The starting design is a helical minibinder of 68 residues, modelled against bacterial ribonuclease HI, an enzyme that cuts the RNA strand of RNA–DNA hybrids.

Target sequence: MKTEKPVREAVVFSDGASSGNPGPAGIGVVVIIGDKKIVLSEPIGNATNNVAEYSALIRGLETALKQRADAVNIRLDSELIVRQLNGVYRVKNEGLVPLYRKVCALLENFRSYNITHIPRTENSEADSLAKKAVQRVNR

Starting binder sequence: SEFEDAAQDFYEYVSEYSPKERRSPAFKRAASRLFRRAERIAQREGSREDREFFREKVGDEFERVMRQ

A model of the two together, with the target as the first chain:
């Protein structure tokens, strides 16, 4: 009798874009799990670039959890955020602290996770989705 | 370490700004100052790992933001 379920692994690519510091901002998210690929392109109002990047990651993790992922492989092109999440850098910016804490709380829901920096050329779809979202907020 | 702090200061500065803002002379001057500070610290006091990180990671990011 089998008592273990197979591990469901998600891969999350995320990126944020802002047209100012702060300014109209958007997020791009790609979640790959099983044979599914889920893409999100959403405006988030006015934000800095780093707020947008954290917001994109939060949406990616929430999406992975809604898809019942047990483990998540996170791919980001921000060296800052990768090093903050891996504990190398302290989160100094008070505006990022709540978002950092939310990412940490979401990560506790996974059996395991891995956070990897990737070159921007390897994150082009998430980048494009984020930029597309920014263009939609211009009114 | 002093190098890690300098590298973090560089990343925090350049990561906050949009591509449009990175075209300004003020941004480029500040990014250059932070880059050179991290460079000096890596050369003077950095471990082998610090110098490699500076050359490969900080250097690549600096070229990216200055290109715009």
């Amino acid at each position: 009798m089998k008592t273990e379920k197979p591990v469901r692994e998600a891969v999350v690519f995320s990126d944020g874009a802002s047209s100012g510091n702060p300014g109209p901002a958007g997020i791009g998210v790609v979640v790959i799990i099983g044979d599914k690929k889920i893409v999100l392109s959403e405006p988030i109002g006015n934000a800095t670039n780093n707020v947008a990047e954290y917001s994109a990651l939060i949406r990616g993790l929430e999406t992975a959890l809604k898809q019942r992922a047990d483990a998540v492989n996170i791919r980001l092109d921000s060296e800052l955020i990768v090093r903050q999440l891996n504990g190398v850098y302290r989160v100094k910016n008070e505006g990022l602290v709540p978002l950092y804490r939310k990412v940490c709380a979401l990560l506790e829901n996974f059996r395991s996770y891995n956070i990897t920096h990737i070159p921007r050329t390897e994150n082009s779809e998430a980048d494009s989705l984020a930029k597309k979202a920014v263009q939609r907020v211009n009114r | 370490s002093e190098f890690e702090d300098a590298a973090q200061d560089f990343y925090e500065y350049v990561s906050e700004y949009s591509p449009k803002e990175r075209r300004s002379p003020a941004f480029k001057r500040a990014a250059s100052r932070l880059f050179r500070r991290a460079e000096r610290i890596a050369q003077r006091e950095g471990s082998r790992e610090d110098r490699e990180f500076f050359r490969e990671k900080v250097g690549d990011e600096f070229e990216r933001v200055m290109r715009q």

The binder's first helix supplies much of the interface. Its Gln8, Asp9, Tyr11 and Glu12 cover a target patch formed by Glu79, Leu80, Tyr89, Arg90 and Lys92, while its Ser15 and Glu16 hydrogen bond to target Asn49 and Asn50. The following loop and second helix reach target Gly20 and Asn21. From the fourth helix, binder Phe53 and Lys57 converge on target Glu79.

All structures and outcomes here are computed rather than measured, with each effect judged by comparing predicted interfaces. Every step makes one or more replacements in the best binder so far, called the parent.

## Step 1: Positions 53 and 64

Q: Binder Phe53 rests against target Glu79 and Arg83, and binder Arg64 sits near the similarly charged target Arg120. What does Phe53Tyr + Arg64Ala do?

A: The ranking is about the same, so the parent stays. Tyr53 hydrogen bonds to target Glu79, Arg83 and Tyr89, while Ala64 has no lasting contact. The replacements may each be neutral, or they may cancel.

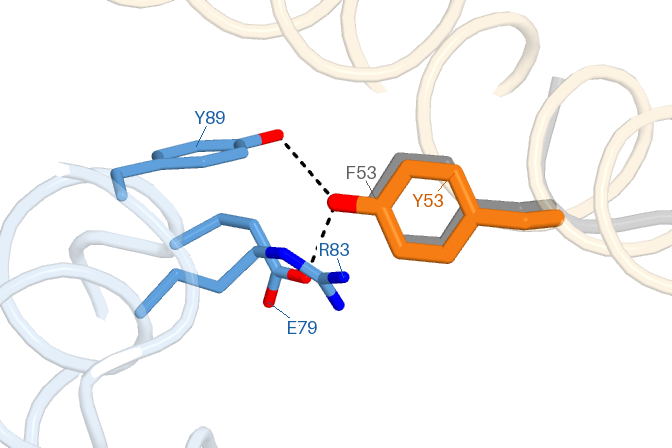
Phe53Tyr near target Glu79, Arg83 and Tyr89, with the old side chain gray, the new one orange and target residues blue. Dashes in these pictures mark polar contacts in a single prediction; a bond that most other predictions lack is treated as absent in the text.

## Step 2: Positions 7 and 53

Q: Binder Ala7 only grazes target Tyr89, and Phe53 lies against target Glu79 and Arg83. How does Ala7Trp + Phe53Tyr fare?

A: It ranks far lower, and the binder cannot be placed reliably. Since Tyr53 was tolerated in step 1, the bulky tryptophan is the likelier cause, though it is not tested alone.

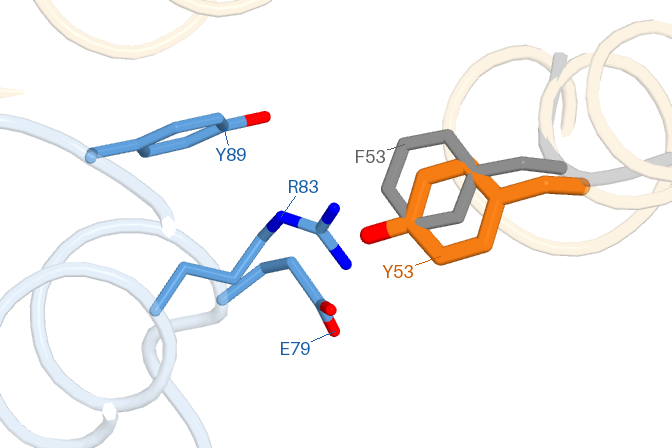
Phe53Tyr laid onto the parent's pose, with target Glu79, Arg83 and Tyr89.

## Step 3: Positions 8 and 15

Q: Binder Gln8 touches target Tyr89 and Lys92 and hydrogen bonds to the backbone of Arg90. Binder Ser15 bonds through its own backbone to target Asn49. What comes of Gln8Tyr + Ser15Tyr?

A: Predicted binding is weaker, with no dependable model of the complex. Large rings may fit poorly at one or both of these polar sites.

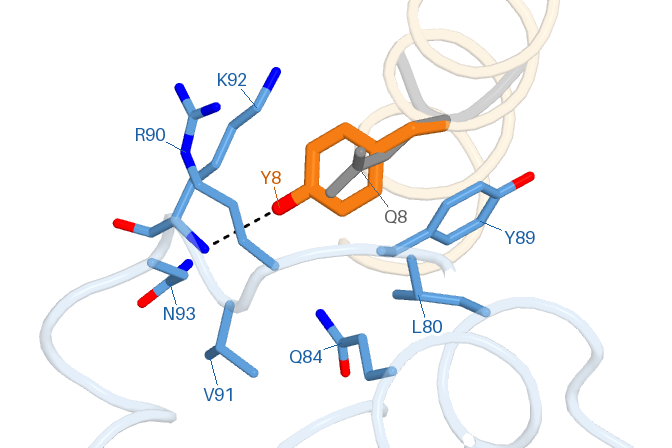
Gln8Tyr among target residues including Tyr89, Arg90 and Lys92.

## Step 4: Position 61

Q: Binder Glu61, on the fourth helix, has no persistent contact with the target. Does Glu61Gln matter?

A: It is strongly disfavored by the calculation, and the binder's placement becomes uncertain. The parent's contacts do not explain this, although losing a negative charge in the vicinity of target Arg120 could contribute.

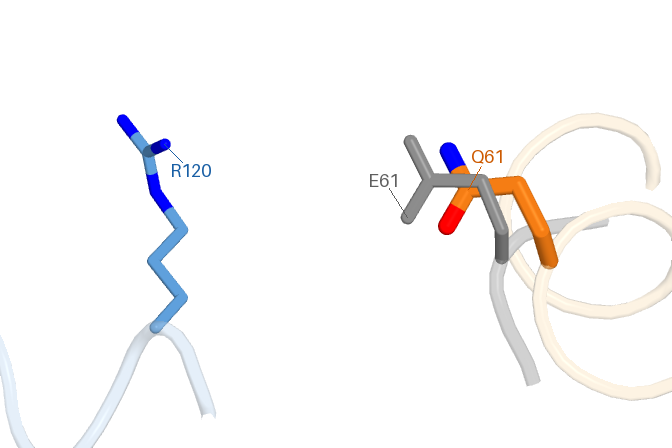
Glu61Gln shown with target Arg120.

## Step 5: Position 15

Q: Binder Ser15 meets target Asn49 through a backbone hydrogen bond. What changes with Ser15Asn?

A: Predicted binding is essentially unchanged, and serine stays. Asparagine keeps that bond and adds others to target Asn49, Asn50 and Glu53, while binder Tyr11 loses touch with target Tyr89. New hydrogen bonds may only repay the cost of taking polar groups out of water.

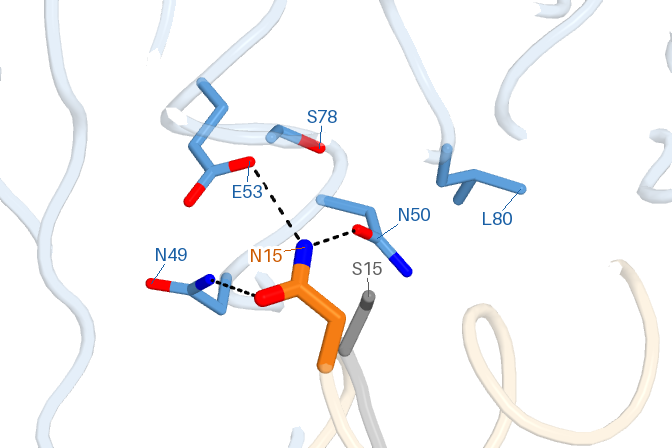
Ser15Asn with target residues including Asn49, Asn50 and Glu53.

## Step 6: Position 17

Q: Binder Tyr17, in the loop after the first helix, leans on target Asn21. What is the effect of Tyr17Ala?

A: The variant ranks far higher and becomes the parent. Ala17 hardly reaches Asn21, but the backbone of binder Glu16 now bonds to that residue, and binder Ser18 settles against target Gly20. Binder Glu21 gives up its contacts with both. Removing the ring probably lets the two loops fit together more closely.

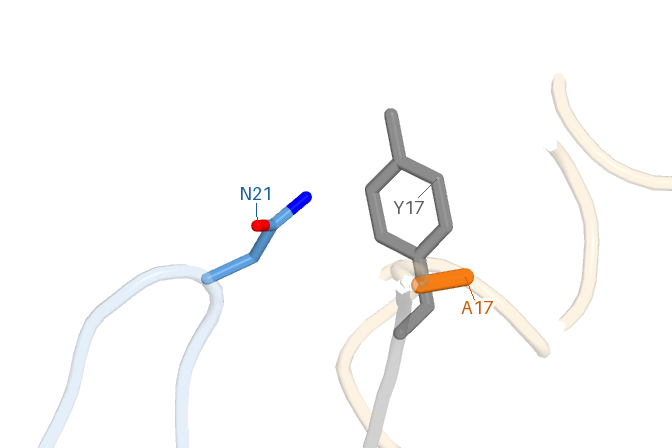
Tyr17Ala beside target Asn21.

## Step 7: Position 64

Q: Binder Arg64 now touches target Arg120, bringing positive charges together. How does Arg64Tyr compare?

A: It is predicted to stabilize the complex and is carried forward. Tyr64 still lies against Arg120, plausibly preserving the packing without the repulsion. Alanine in step 1 also removed the charge, but offered no such surface.

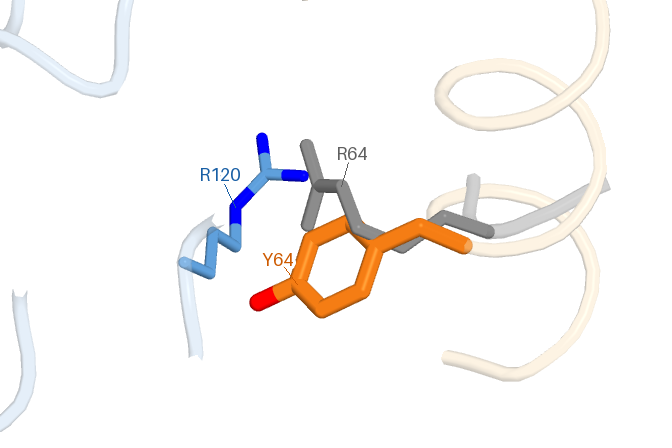
Arg64Tyr beside target Arg120.

## Step 8: Position 8

Q: In this parent, Gln8 contacts target Tyr89 and hydrogen bonds to the backbone of target Arg90. What does Gln8His do?

A: Predicted binding is much weaker. Histidine touches target Tyr89 and Lys92 but misses the Arg90 bond, suggesting that glutamine's reach and flexible amide matter here.

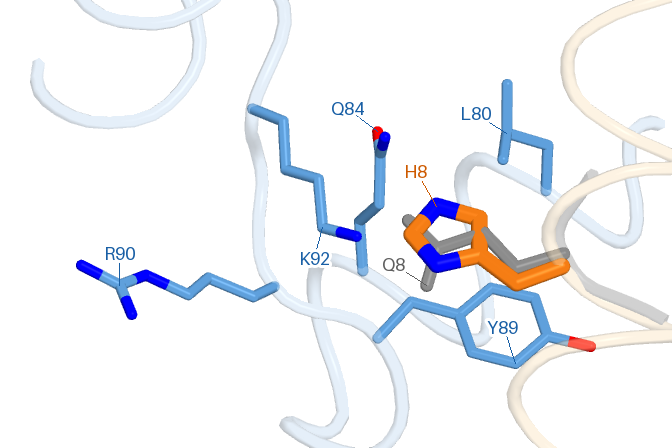
Gln8His with target residues including Tyr89, Arg90 and Lys92.

## Step 9: Position 11

Q: Binder Tyr11 nestles among target Glu79, Leu80 and Tyr89. What happens when Tyr11Phe removes its hydroxyl?

A: The variant ranks about level with the parent and is not adopted. Phenylalanine keeps the same neighbors, so the ring seems to do most of the work.

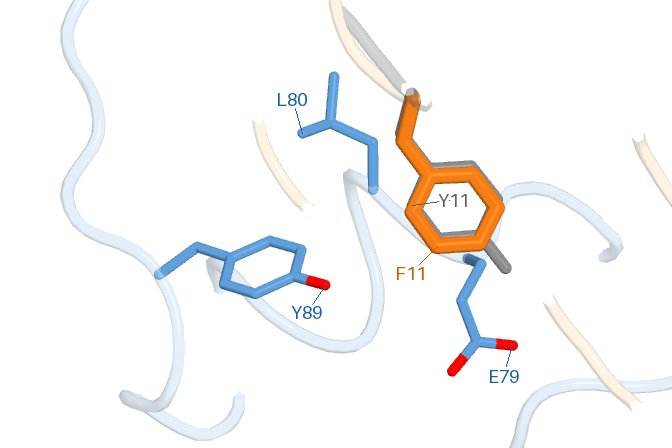
Tyr11Phe with target Glu79, Leu80 and Tyr89.

## Step 10: Position 16

Q: Binder Glu16 hydrogen bonds to target Thr48 and Asn50, and through its backbone to target Asn21. How does the shorter acid of Glu16Asp fare?

A: The calculation has no clear preference, so glutamate remains. Aspartate loses Thr48 but keeps the other partners and adds a bond to the backbone of Asn50, while binder Ser15 loses its bond to Asn50. The exchange appears roughly even.

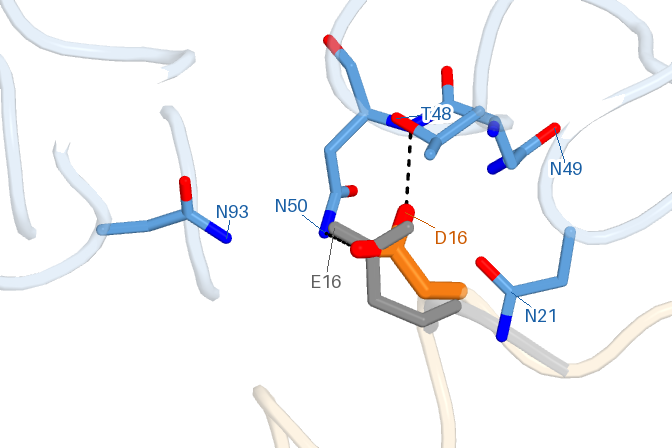
Glu16Asp with target residues including Asn21, Thr48 and Asn50.

## Step 11: Position 12

Q: Binder Glu12 lies against the hydrophobic target Leu80. What follows from Glu12Leu?

A: The design ranks far lower. Leucine only skims target Asn50, Leu80, Asn93 and Leu96, and new contacts from binder Glu4 and Gln8 do not compensate. Its branched shape may fit poorly, and it removes a negative charge near target Lys92.

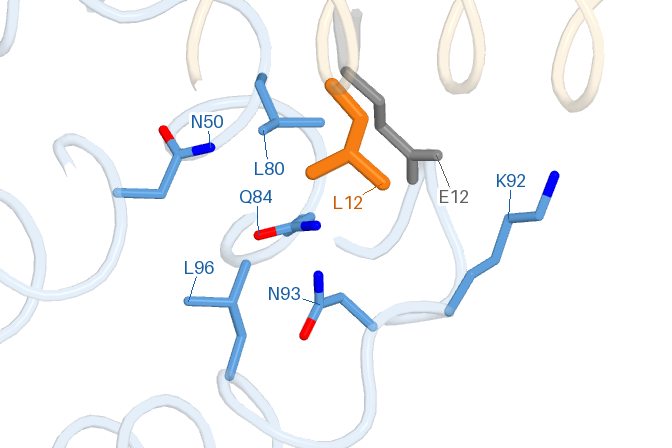
Glu12Leu with target residues including Asn50, Leu80, Lys92 and Asn93.

## Step 12: Position 7

Q: Binder Ala7 makes only glancing contact with target Tyr89. What does Ala7Phe bring?

A: It is predicted to destabilize the complex greatly, even though the ring reaches target Leu80 and Tyr89. The contacts alone do not explain this, but together with step 2 it suggests that a large side chain here disturbs how the helix sits.

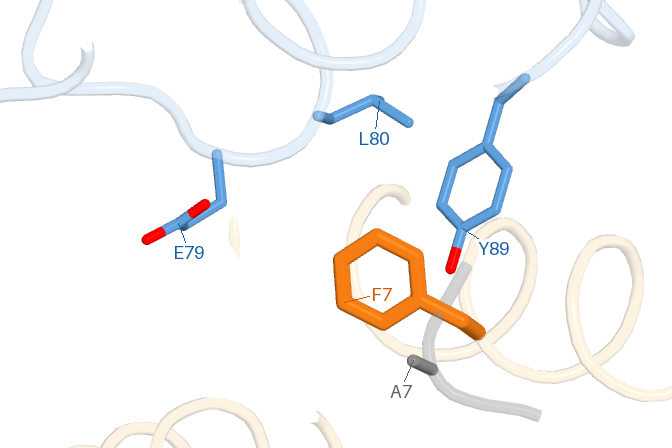
Ala7Phe with target Glu79, Leu80 and Tyr89.

## Step 13: Positions 8 and 11

Q: Binder Gln8 bonds to target Arg90, and binder Tyr11 touches target Glu79, Leu80 and Tyr89. How does Gln8His + Tyr11Phe turn out?

A: The pair is disfavored by the calculation. Phe11 keeps its neighbors, but His8 again lacks the Arg90 bond. Binder Glu12 also leaves target Leu80, and binder Lys57 loses its salt bridge to target Glu79. Steps 8 and 9 point to histidine as the likely cause.

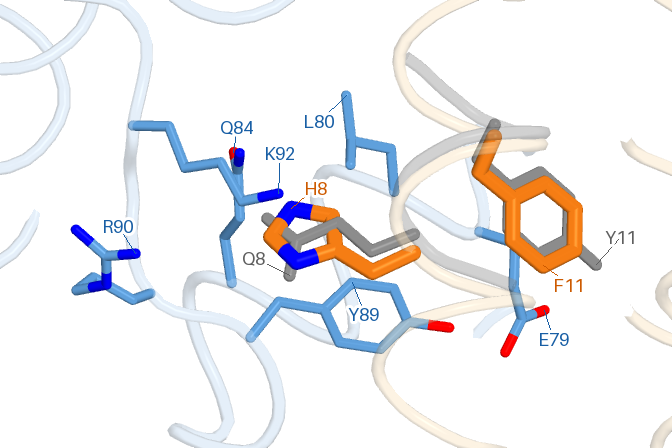
Gln8His + Tyr11Phe with target residues including Glu79, Leu80, Tyr89 and Arg90.

## Step 14: Position 16 again

Q: The side chain of binder Glu16 bonds to target Thr48 and Asn50. What if Glu16Met makes it nonpolar?

A: This ranks lower. Methionine keeps the backbone bond to target Asn21 and rests against it, but the side-chain bonds disappear. Given that aspartate was tolerated, this site seems to prefer a good hydrogen bond acceptor facing Asn50.

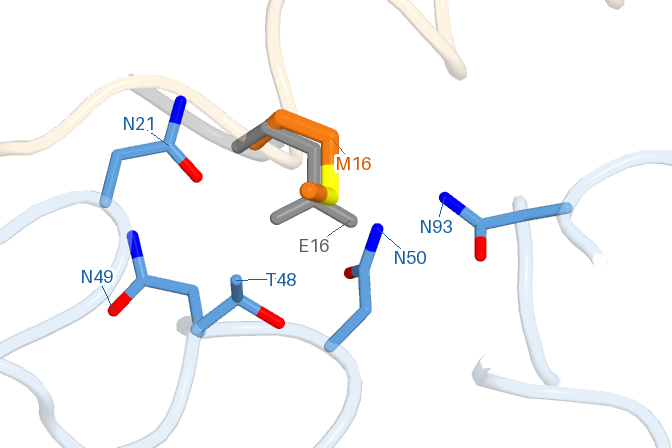
Glu16Met with target residues including Asn21, Thr48 and Asn50.

## Step 15: Positions 4 and 57

Q: Binder Glu4 touches target Val88, while binder Lys57 forms a salt bridge with target Glu79 and a hydrogen bond with target His117. What does Glu4Val + Lys57Arg do?

A: Predicted binding is stronger, and both replacements enter the parent. Val4 contacts target Tyr89. Arg57 keeps the salt bridge and lies against Glu79 and His117, without the hydrogen bond to the latter. Better packing at either site could be responsible, since neither is tested alone.

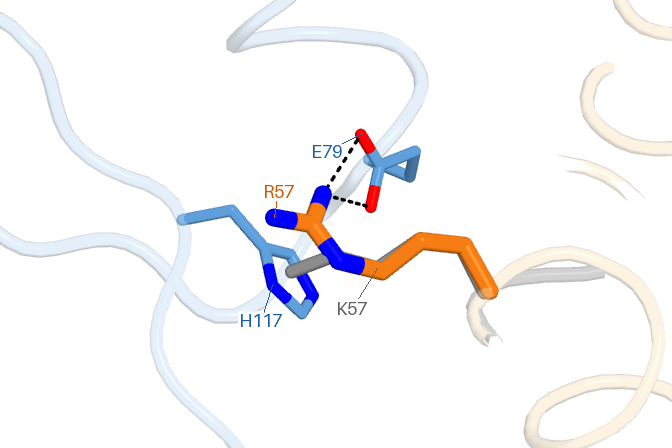
Lys57Arg with target Glu79 and His117.

## Step 16: Positions 12 and 57

Q: Binder Glu12 touches target Leu80 and now pairs with target Lys92, as binder Arg57 does with target Glu79. What is the result of Glu12Leu + Arg57Tyr?

A: The calculation strongly disfavors it and finds no reliable arrangement. Neither new residue can form a salt bridge. Glu12Leu was already costly alone, so the tyrosine's share is unknown.

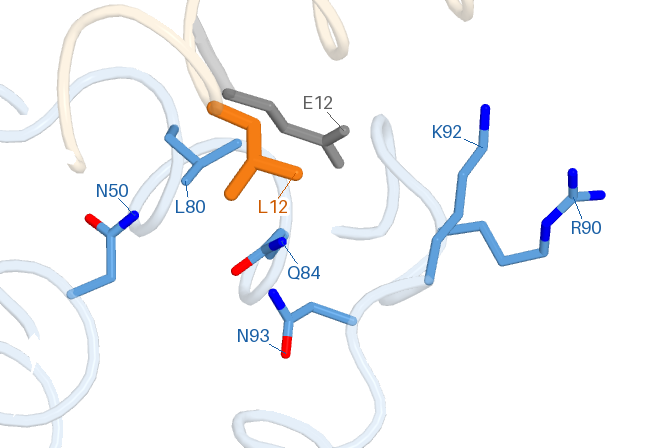
Glu12Leu with target residues including Leu80 and Lys92.

## Step 17: Positions 17 and 53

Q: Binder Ala17 now has no regular target partner, while Phe53 still rests on target Glu79 and Arg83. How does Ala17Glu + Phe53Leu compare?

A: It ranks far lower. Glu17 hydrogen bonds to target Asn21, but binder Glu16 loses its backbone bond there, and Leu53 makes no sustained contact. A rearranged loop, the missing ring or both could account for the drop.

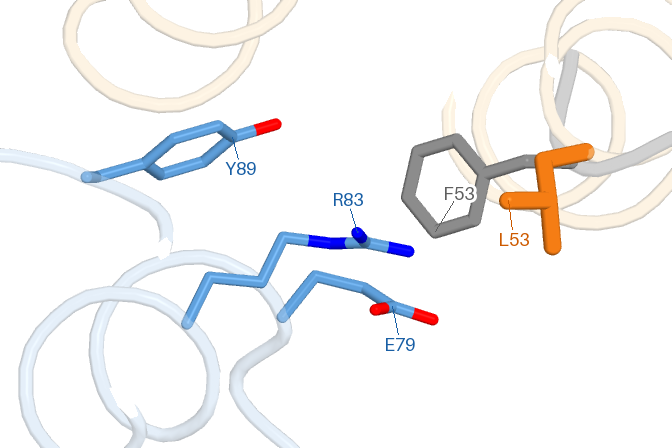
Phe53Leu with target Glu79, Arg83 and Tyr89.

## The resulting design and what the target prefers

The best design comes from step 15. It carries Glu4Val + Tyr17Ala + Lys57Arg + Arg64Tyr, ranks far higher than the start and has a confidently predicted interface.

Final binder sequence: SEFVDAAQDFYEYVSEASPKERRSPAFKRAASRLFRRAERIAQREGSREDREFFRERVGDEFEYVMRQ

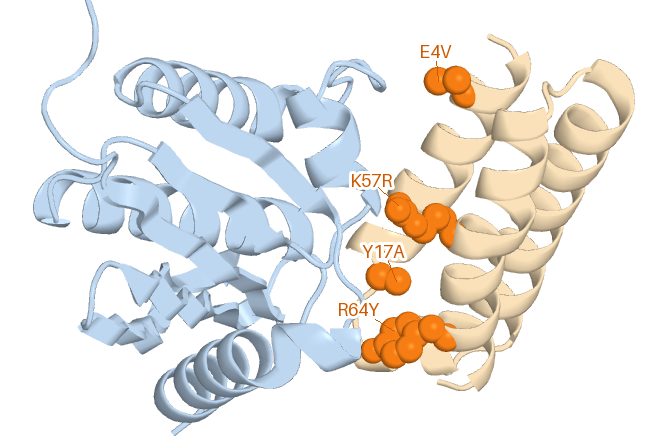
The final complex, with the target pale blue, the binder pale orange and side chains that differ from the start as orange spheres.

On the binder's first helix, the predictions favor glutamine at position 8 to bond with the backbone of target Arg90, and an aromatic ring at 11 against target Glu79, Leu80 and Tyr89. They also favor glutamate at 12 beside target Leu80 and Lys92, and either acid at 16 facing target Asn50. Serine and asparagine serve about equally at 15, while alanine suits 7 and loop position 17.

On the fourth helix, the favored design has a ring at 53 against target Glu79 and Arg83, and a positive residue at 57 paired with Glu79. Arginine there is favored in combination with valine at 4. Near target Arg120, the predictions prefer glutamate at 61, which forms a salt bridge with it in the final model, and tyrosine over arginine at 64.

The calculations argue against large rings at 7 and 17, histidine at 8, and the neutral replacements tried for the acids at 12, 16 and 61. Extra contacts alone are a poor guide on this surface, where the largest predicted gain comes from making a side chain smaller.